Interviewer: The target is a DUF4287 domain-containing protein from Alphaproteobacteria: MFAPPCDRIGNYAENRFDHGMTDAPIKGPASYFPSIEKKYGRPIADWQGIVRAHYPAKHMELVAILKSEHGLGHGHANAIVAHALAEDKV

The starting minibinder is: SLRNIIREVIREMGGEVFNAMLEVIELIDKGEYLKAWNIYERAEINFVRELRRKAKKQGVKASEEELKEIADKVLYMLWKKAMEARAQ

Backbone model:
Amino acid sequence: MFAPPCDRIGNYAENRFDHGMTDAPIKGPASYFPSIEKKYGRPIADWQGIVRAHYPAKHMELVAILKSEHGLGHGHANAIVAHALAEDKV
Amino acid sequence: SLRNIIREVIREMGGEVFNAMLEVIELIDKGEYLKAWNIYERAEINFVRELRRKAKKQGVKASEEELKEIADKVLYMLWKKAMEARAQ
């Protein structure tokens, strides 16, 4: 998303940014990992191992596995799967 | 009540979140997993922010954890609706 050139809100400085690239950056799924470890009591490596053990299952099936078999919330499952798939796709 | 707040936020933001979930799904299909996550995360943050704002304004007590769990369930519901719409 691109912020319009701000005529009326002109103090819209680059230091606060719109919905695109911001100074409060999109932190990526790994930023959720400490709260995931705290909530479920397992290290992220365990969750990543579960995801990888289910390859070649795709993103949405991997998310469903974490949710249905291990009780993760949807956002937490998405974070783990997104990170693992992005890391392994290189 | 919290239930009324949830209904209000879904009425006000549900279309926007639904469209975001469509985009998330399309990006996942293209293998753009981090881009998809960014859109998902932003939708969740915005939804929680609006829940929090209305709860404060109406004097309804809800912990941050409760609001995040509510947002998670709503986003999942809209995700499922987006999946269904795409499949047909």

Designer: All structures and effects described here come from computation, not from laboratory measurement.

Interviewer: What does G31Y do to the binder?

Designer: It lowers predicted affinity. Gly31, in a binder loop, has no lasting contact with the target. Tyrosine reaches the target's Val90, the binder shifts, and its Glu41 gains a hydrogen bond to target Tyr32. These gains don't explain the loss; perhaps the loop needs glycine's backbone freedom.

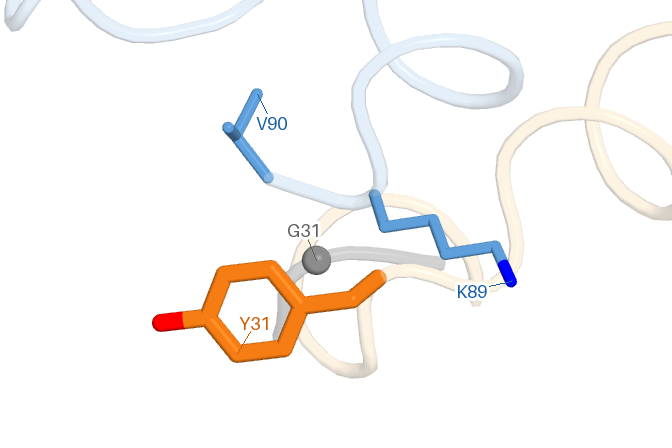
G31Y, with the old residue gray, the new one orange, and target Lys89 and Val90 blue. Dashes in these pictures mark polar contacts in a single prediction; the discussion ignores those that don't recur across predictions.

Interviewer: And N38Y, in helix 2?

Designer: Predicted affinity is lower. The binder's Asn38 rests against target Ile26, and tyrosine extends that contact to Lys27 and Gly28. As the binder moves, its Glu41 replaces Glu44 in bonding to target Tyr32, and its Tyr40 leaves target Gly75. The bulky ring may unsettle the rest of the helix.

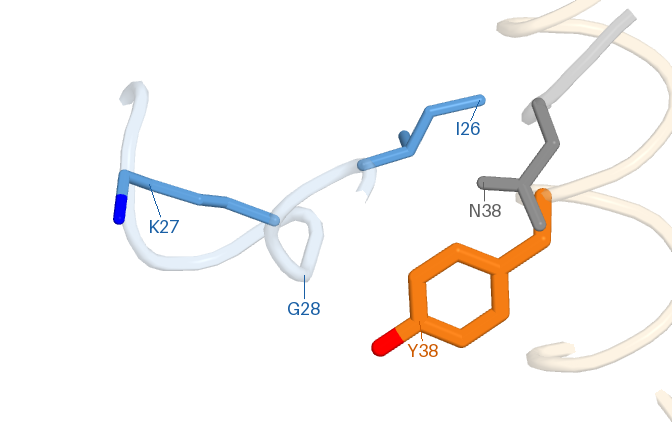
N38Y beside target Ile26, Lys27 and Gly28.

Interviewer: How does L34V fare, on the same helix?

Designer: Predicted affinity is far lower. The binder's Leu34 spans target Pro29 and Ala86, whereas valine reaches only Pro29. Both side chains are hydrophobic, so length probably matters, and valine's poorer fit to helices may add to the cost.

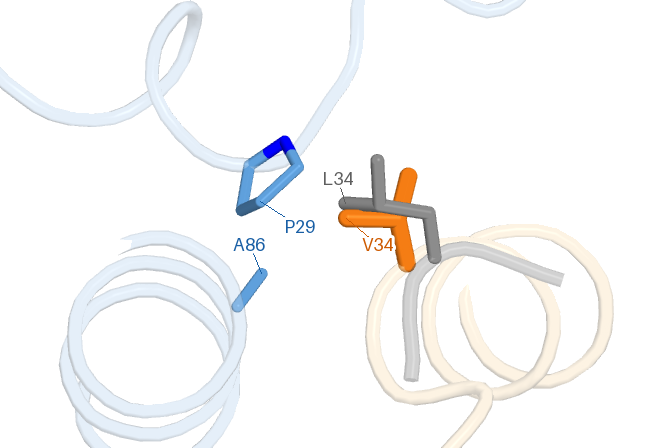
L34V with target Pro29 and Ala86, the old binder overlaid on the new pose.

Interviewer: What about Y33I/R42Q, both in helix 2?

Designer: The pair gives much lower predicted affinity. In the parent sequence, Tyr33 lies against target His59 and Leu85, while Arg42 only grazes target His19. The variant cannot be placed reliably, so its contacts are unknown. Losing the aromatic ring is a plausible cause, but this round doesn't separate the replacements.

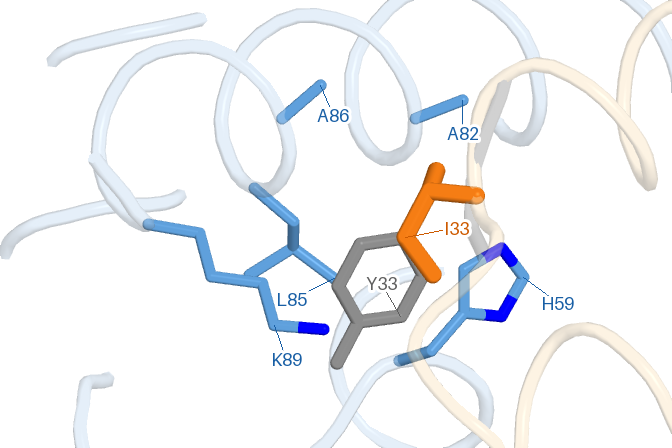
Y33I overlaid on the earlier pose, near target His59, Ala82, Leu85, Ala86 and Lys89.

Interviewer: What happens with I28Y, in helix 1?

Designer: Predicted affinity comes out lower. The binder's Ile28 touches target His59 and Met60; tyrosine keeps His59 but trades Met60 for Leu85. In the shifted pose, binder Tyr33 loses target His59 and gains Ala86. Binder Trp37 and Glu41 also gain contacts, apparently without making up for the disturbance.

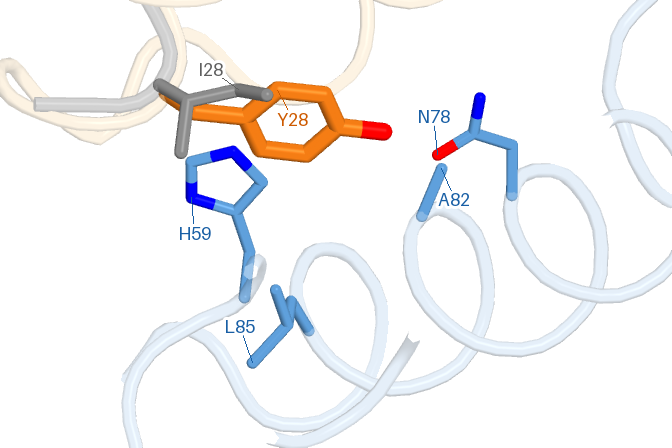
I28Y with target His59, Asn78, Ala82 and Leu85, the old binder overlaid on the new pose.

Interviewer: And I28A at that position?

Designer: Predicted affinity is higher, and this becomes the parent sequence. Alanine keeps target His59 and gives up Met60. The binder resettles: its Tyr33 reaches target Ala86, and its Tyr40 meets target Asn78 and hydrogen-bonds to the backbone of Gly75, although its Glu44 loses target Tyr32. Taken with the tyrosine result, this suggests that a small residue here lets helix 2 seat better.

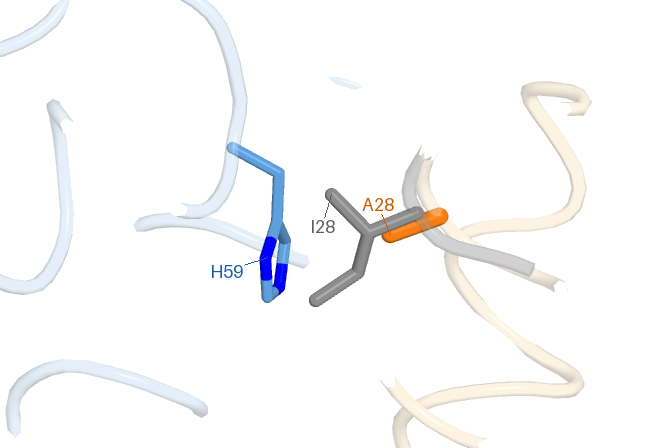
I28A beside target His59, the old binder overlaid on the new pose.

Interviewer: What comes of W37F/R49K, in helix 2?

Designer: It yields higher predicted affinity, so both replacements are carried forward. The binder's Trp37 sits among target Gly28, Pro29, Tyr32, Asn78 and Ala79, and hydrogen-bonds to the backbone of Lys27. Phenylalanine cannot make that bond, but keeps the packing and adds target Ala82. Binder Glu41 now bonds to the target backbone at Lys27 and Gly28, while binder Lys49 loses arginine's salt bridge to target Asp23. The smaller ring may suit the pocket better, though neither replacement is tested alone.

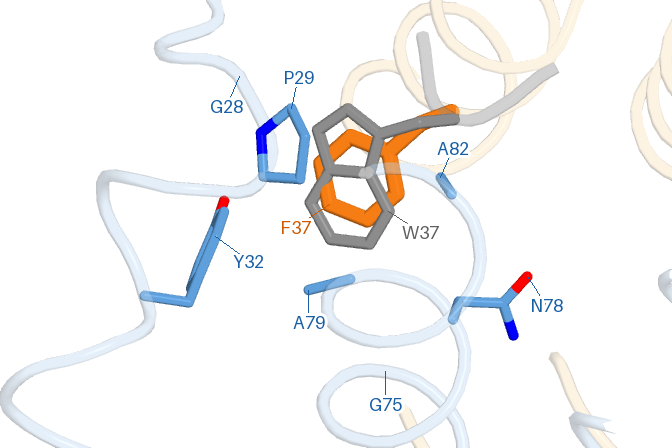
W37F among target Gly28, Pro29, Tyr32, Asn78, Ala79 and Ala82.

Interviewer: How about I25F, in helix 1?

Designer: Predicted affinity is higher, and I25F joins the parent sequence. Isoleucine only brushes target Met60, while phenylalanine settles against it, and aromatic rings generally pair well with methionine. Binder Trp79 moves from target Met60 to His59 and Asn78, and binder Tyr40 switches its hydrogen bond from target Gly75 to His74. Better coverage of the methionine probably contributes.

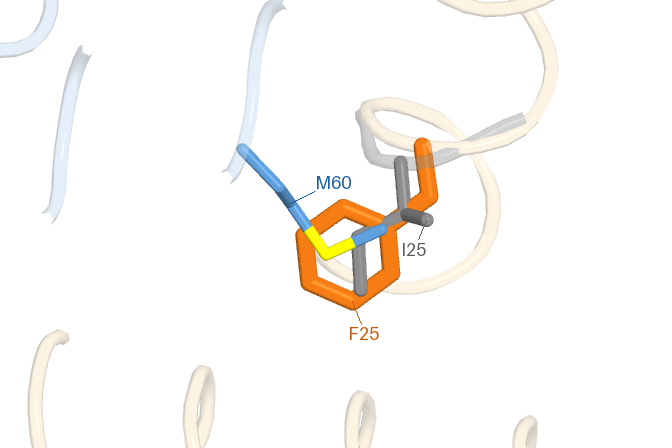
I25F beside target Met60, the old binder overlaid on the new pose.

Interviewer: What does E41Q/L75F do?

Designer: It leaves predicted affinity lower. Glu41, in binder helix 2, hydrogen-bonds to target Tyr32 and the backbone of Lys27 and Gly28. Glutamine keeps only the Gly28 bond and adds one to target Ser31. Binder Glu44 picks up target Tyr32, and binder Ile45 leaves target Ile26. In helix 3, position 75 just skims target His74 with either side chain. A carboxylate may suit the target's backbone amides better, but L75F could share the cost.

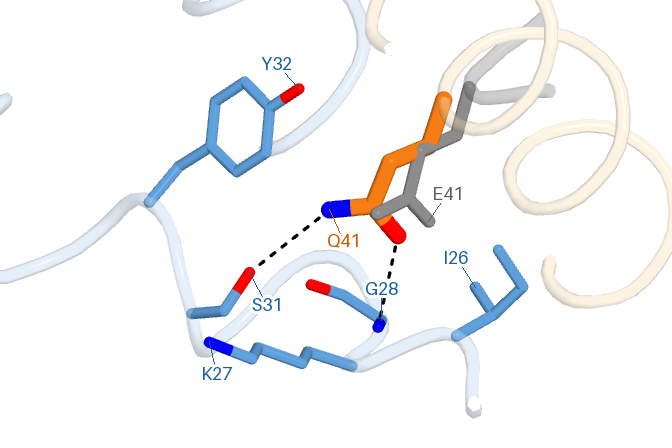
E41Q with target Ile26, Lys27, Gly28, Ser31 and Tyr32.

Interviewer: And R86F, in helix 3?

Designer: Predicted affinity is about the same, so the parent sequence stays. The pose moves, but arginine and phenylalanine alike make only glancing contact with target Met60. This position seems too peripheral for a ring to help.

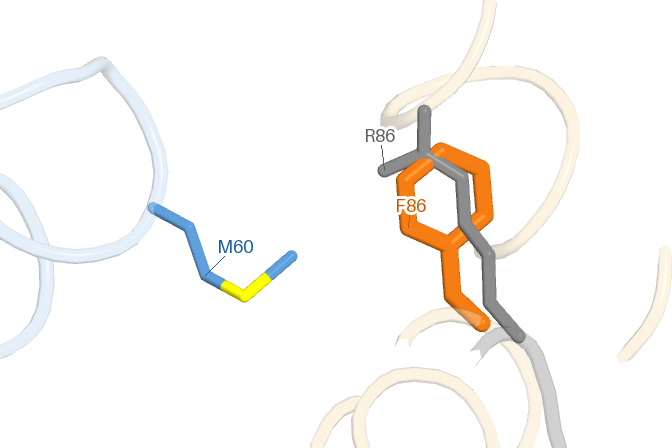
R86F near target Met60.

Interviewer: How does the round with E41L/Y76D turn out?

Designer: Predicted affinity is lower. Binder Leu41 still touches target Lys27 and Tyr32 but cannot make glutamate's hydrogen bonds. In binder helix 3, Tyr76 lies against target Lys67 and His74; aspartate keeps His74 and forms a salt bridge with Lys67. Binder Glu44 gains a bond to target Tyr32, but binder Tyr33, Asn38 and Tyr40 each lose an interaction. Both variants lacking Glu41 fall behind, which suggests it matters, though neither isolates it.

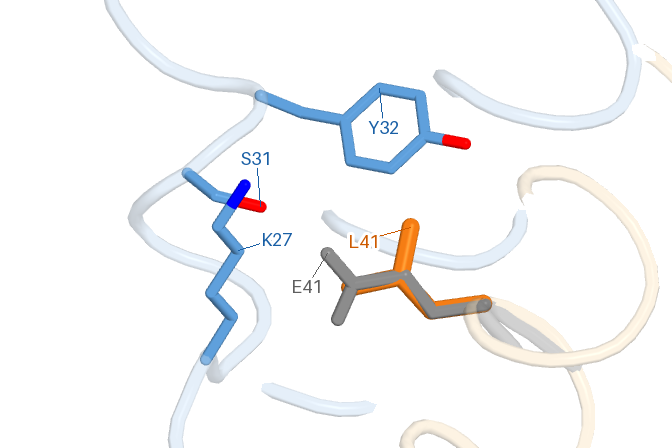
E41L with target Lys27, Ser31 and Tyr32, the old binder overlaid on the new pose.

Interviewer: What about R53T, in helix 2?

Designer: Predicted affinity hardly changes, and the replacement isn't kept. Neither side chain engages the target consistently. Binder Tyr33 loses contact with target His59, at no evident cost.

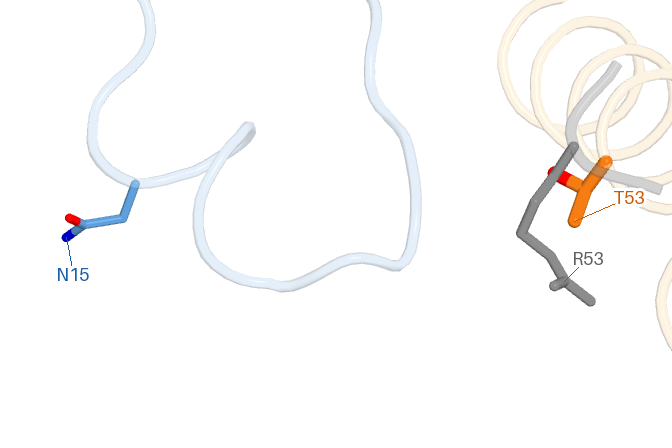
R53T with target Asn15.

Interviewer: What happens with R42E?

Designer: Predicted affinity stays roughly level. The binder's Arg42 leans on target Ile26 and hydrogen-bonds to the backbone of Ala24. Glutamate exchanges these for a salt bridge with target Arg16 as the pose shifts, apparently an even trade.

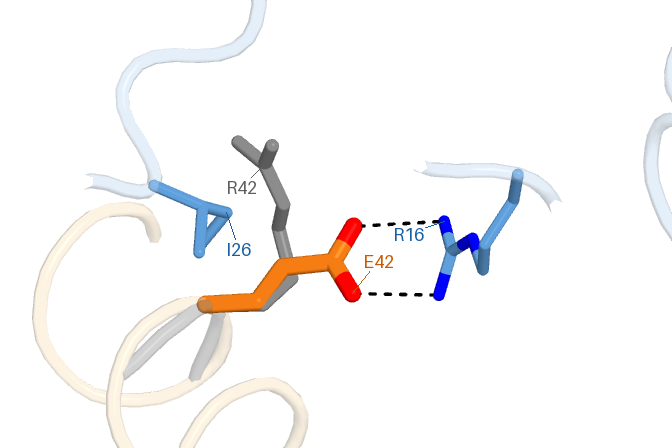
R42E with target Arg16 and Ile26, the old binder overlaid on the new pose.

Interviewer: And R42L?

Designer: Predicted affinity is again similar, so the binder keeps Arg42. Leucine retains target Ile26 without the backbone bond. This tolerance points toward Y33I as the costly half of Y33I/R42Q, although that round had glutamine here and a different parent sequence.

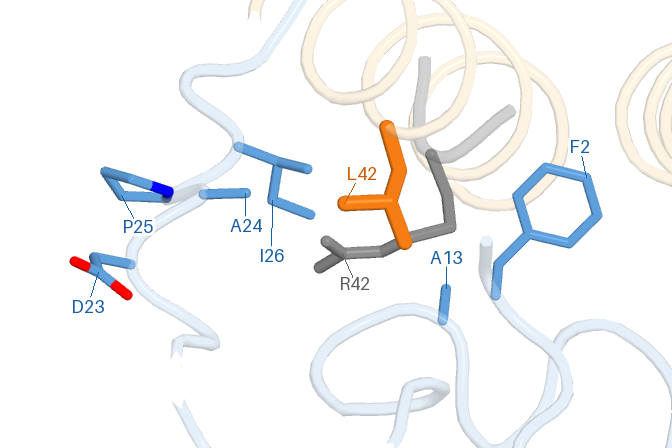
R42L near target Asp23, Ala24, Pro25 and Ile26.

Interviewer: How does R53K fare?

Designer: There is little change in predicted affinity, and the parent sequence stands. Lysine preserves the positive charge and, like arginine and threonine, finds no stable partner on the target.

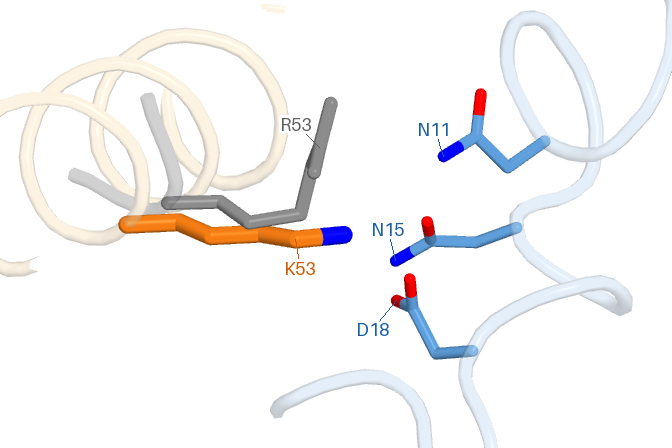
R53K with target Asn11, Asn15 and Asp18.

Interviewer: What does E16D do, in helix 1?

Designer: It leaves predicted affinity essentially unchanged and isn't carried forward. The shorter aspartate loses the salt bridge from binder Glu16 to target Arg16, while binder Lys49 gains a hydrogen bond to the backbone of target Thr22. The bridge may be worth little, or the new bond may offset its loss.

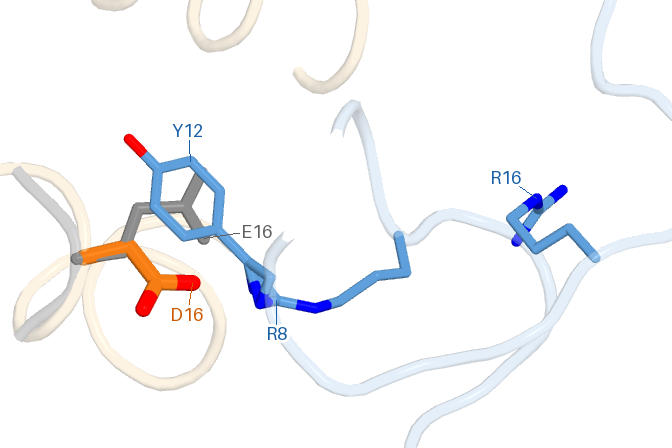
E16D with target Arg8, Tyr12 and Arg16.

Interviewer: Which design ranks highest overall?

Designer: The one carrying I25F/I28A/W37F/R49K, with a confidently modelled interface and far higher predicted affinity than the start: SLRNIIREVIREMGGEVFNAMLEVFELADKGEYLKAFNIYERAEINFVKELRRKAKKQGVKASEEELKEIADKVLYMLWKKAMEARAQ

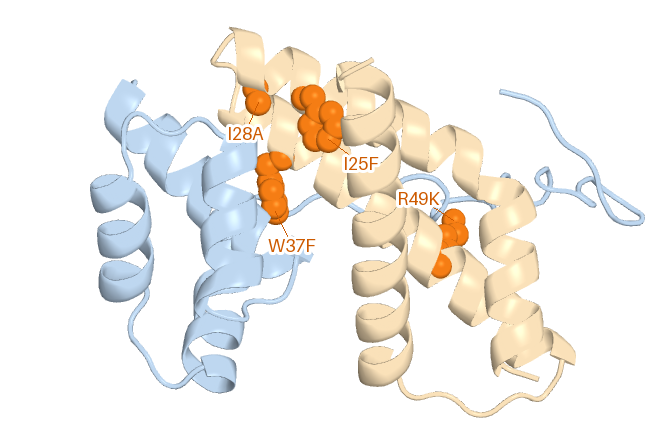
The final complex, with the target pale blue, the binder pale orange and side chains that differ from the start as orange spheres.

Interviewer: What does this target want from a binder?

Designer: The predictions favor closely fitted hydrophobic side chains on helix 2: Phe37 in the pocket around target Pro29, Tyr32 and Ala79, Leu34 long enough to span target Pro29 and Ala86, and probably an aromatic at 33 against target His59 and Leu85. On helix 1, they favor a ring at 25 against target Met60 and a small residue at 28.

Among polar contacts, they appear to favor binder Glu41 facing the target backbone at Lys27 and Gly28. Binder Tyr40, Asp72, Tyr76 and Trp79 surround target His74 in the model, though none is varied alone. Binder positions 16, 42, 53 and 86 tolerate the single replacements tried. The predictions argue against tyrosine at 28, 31 or 38, even though it reaches new target residues, and especially against shortening Leu34 to valine.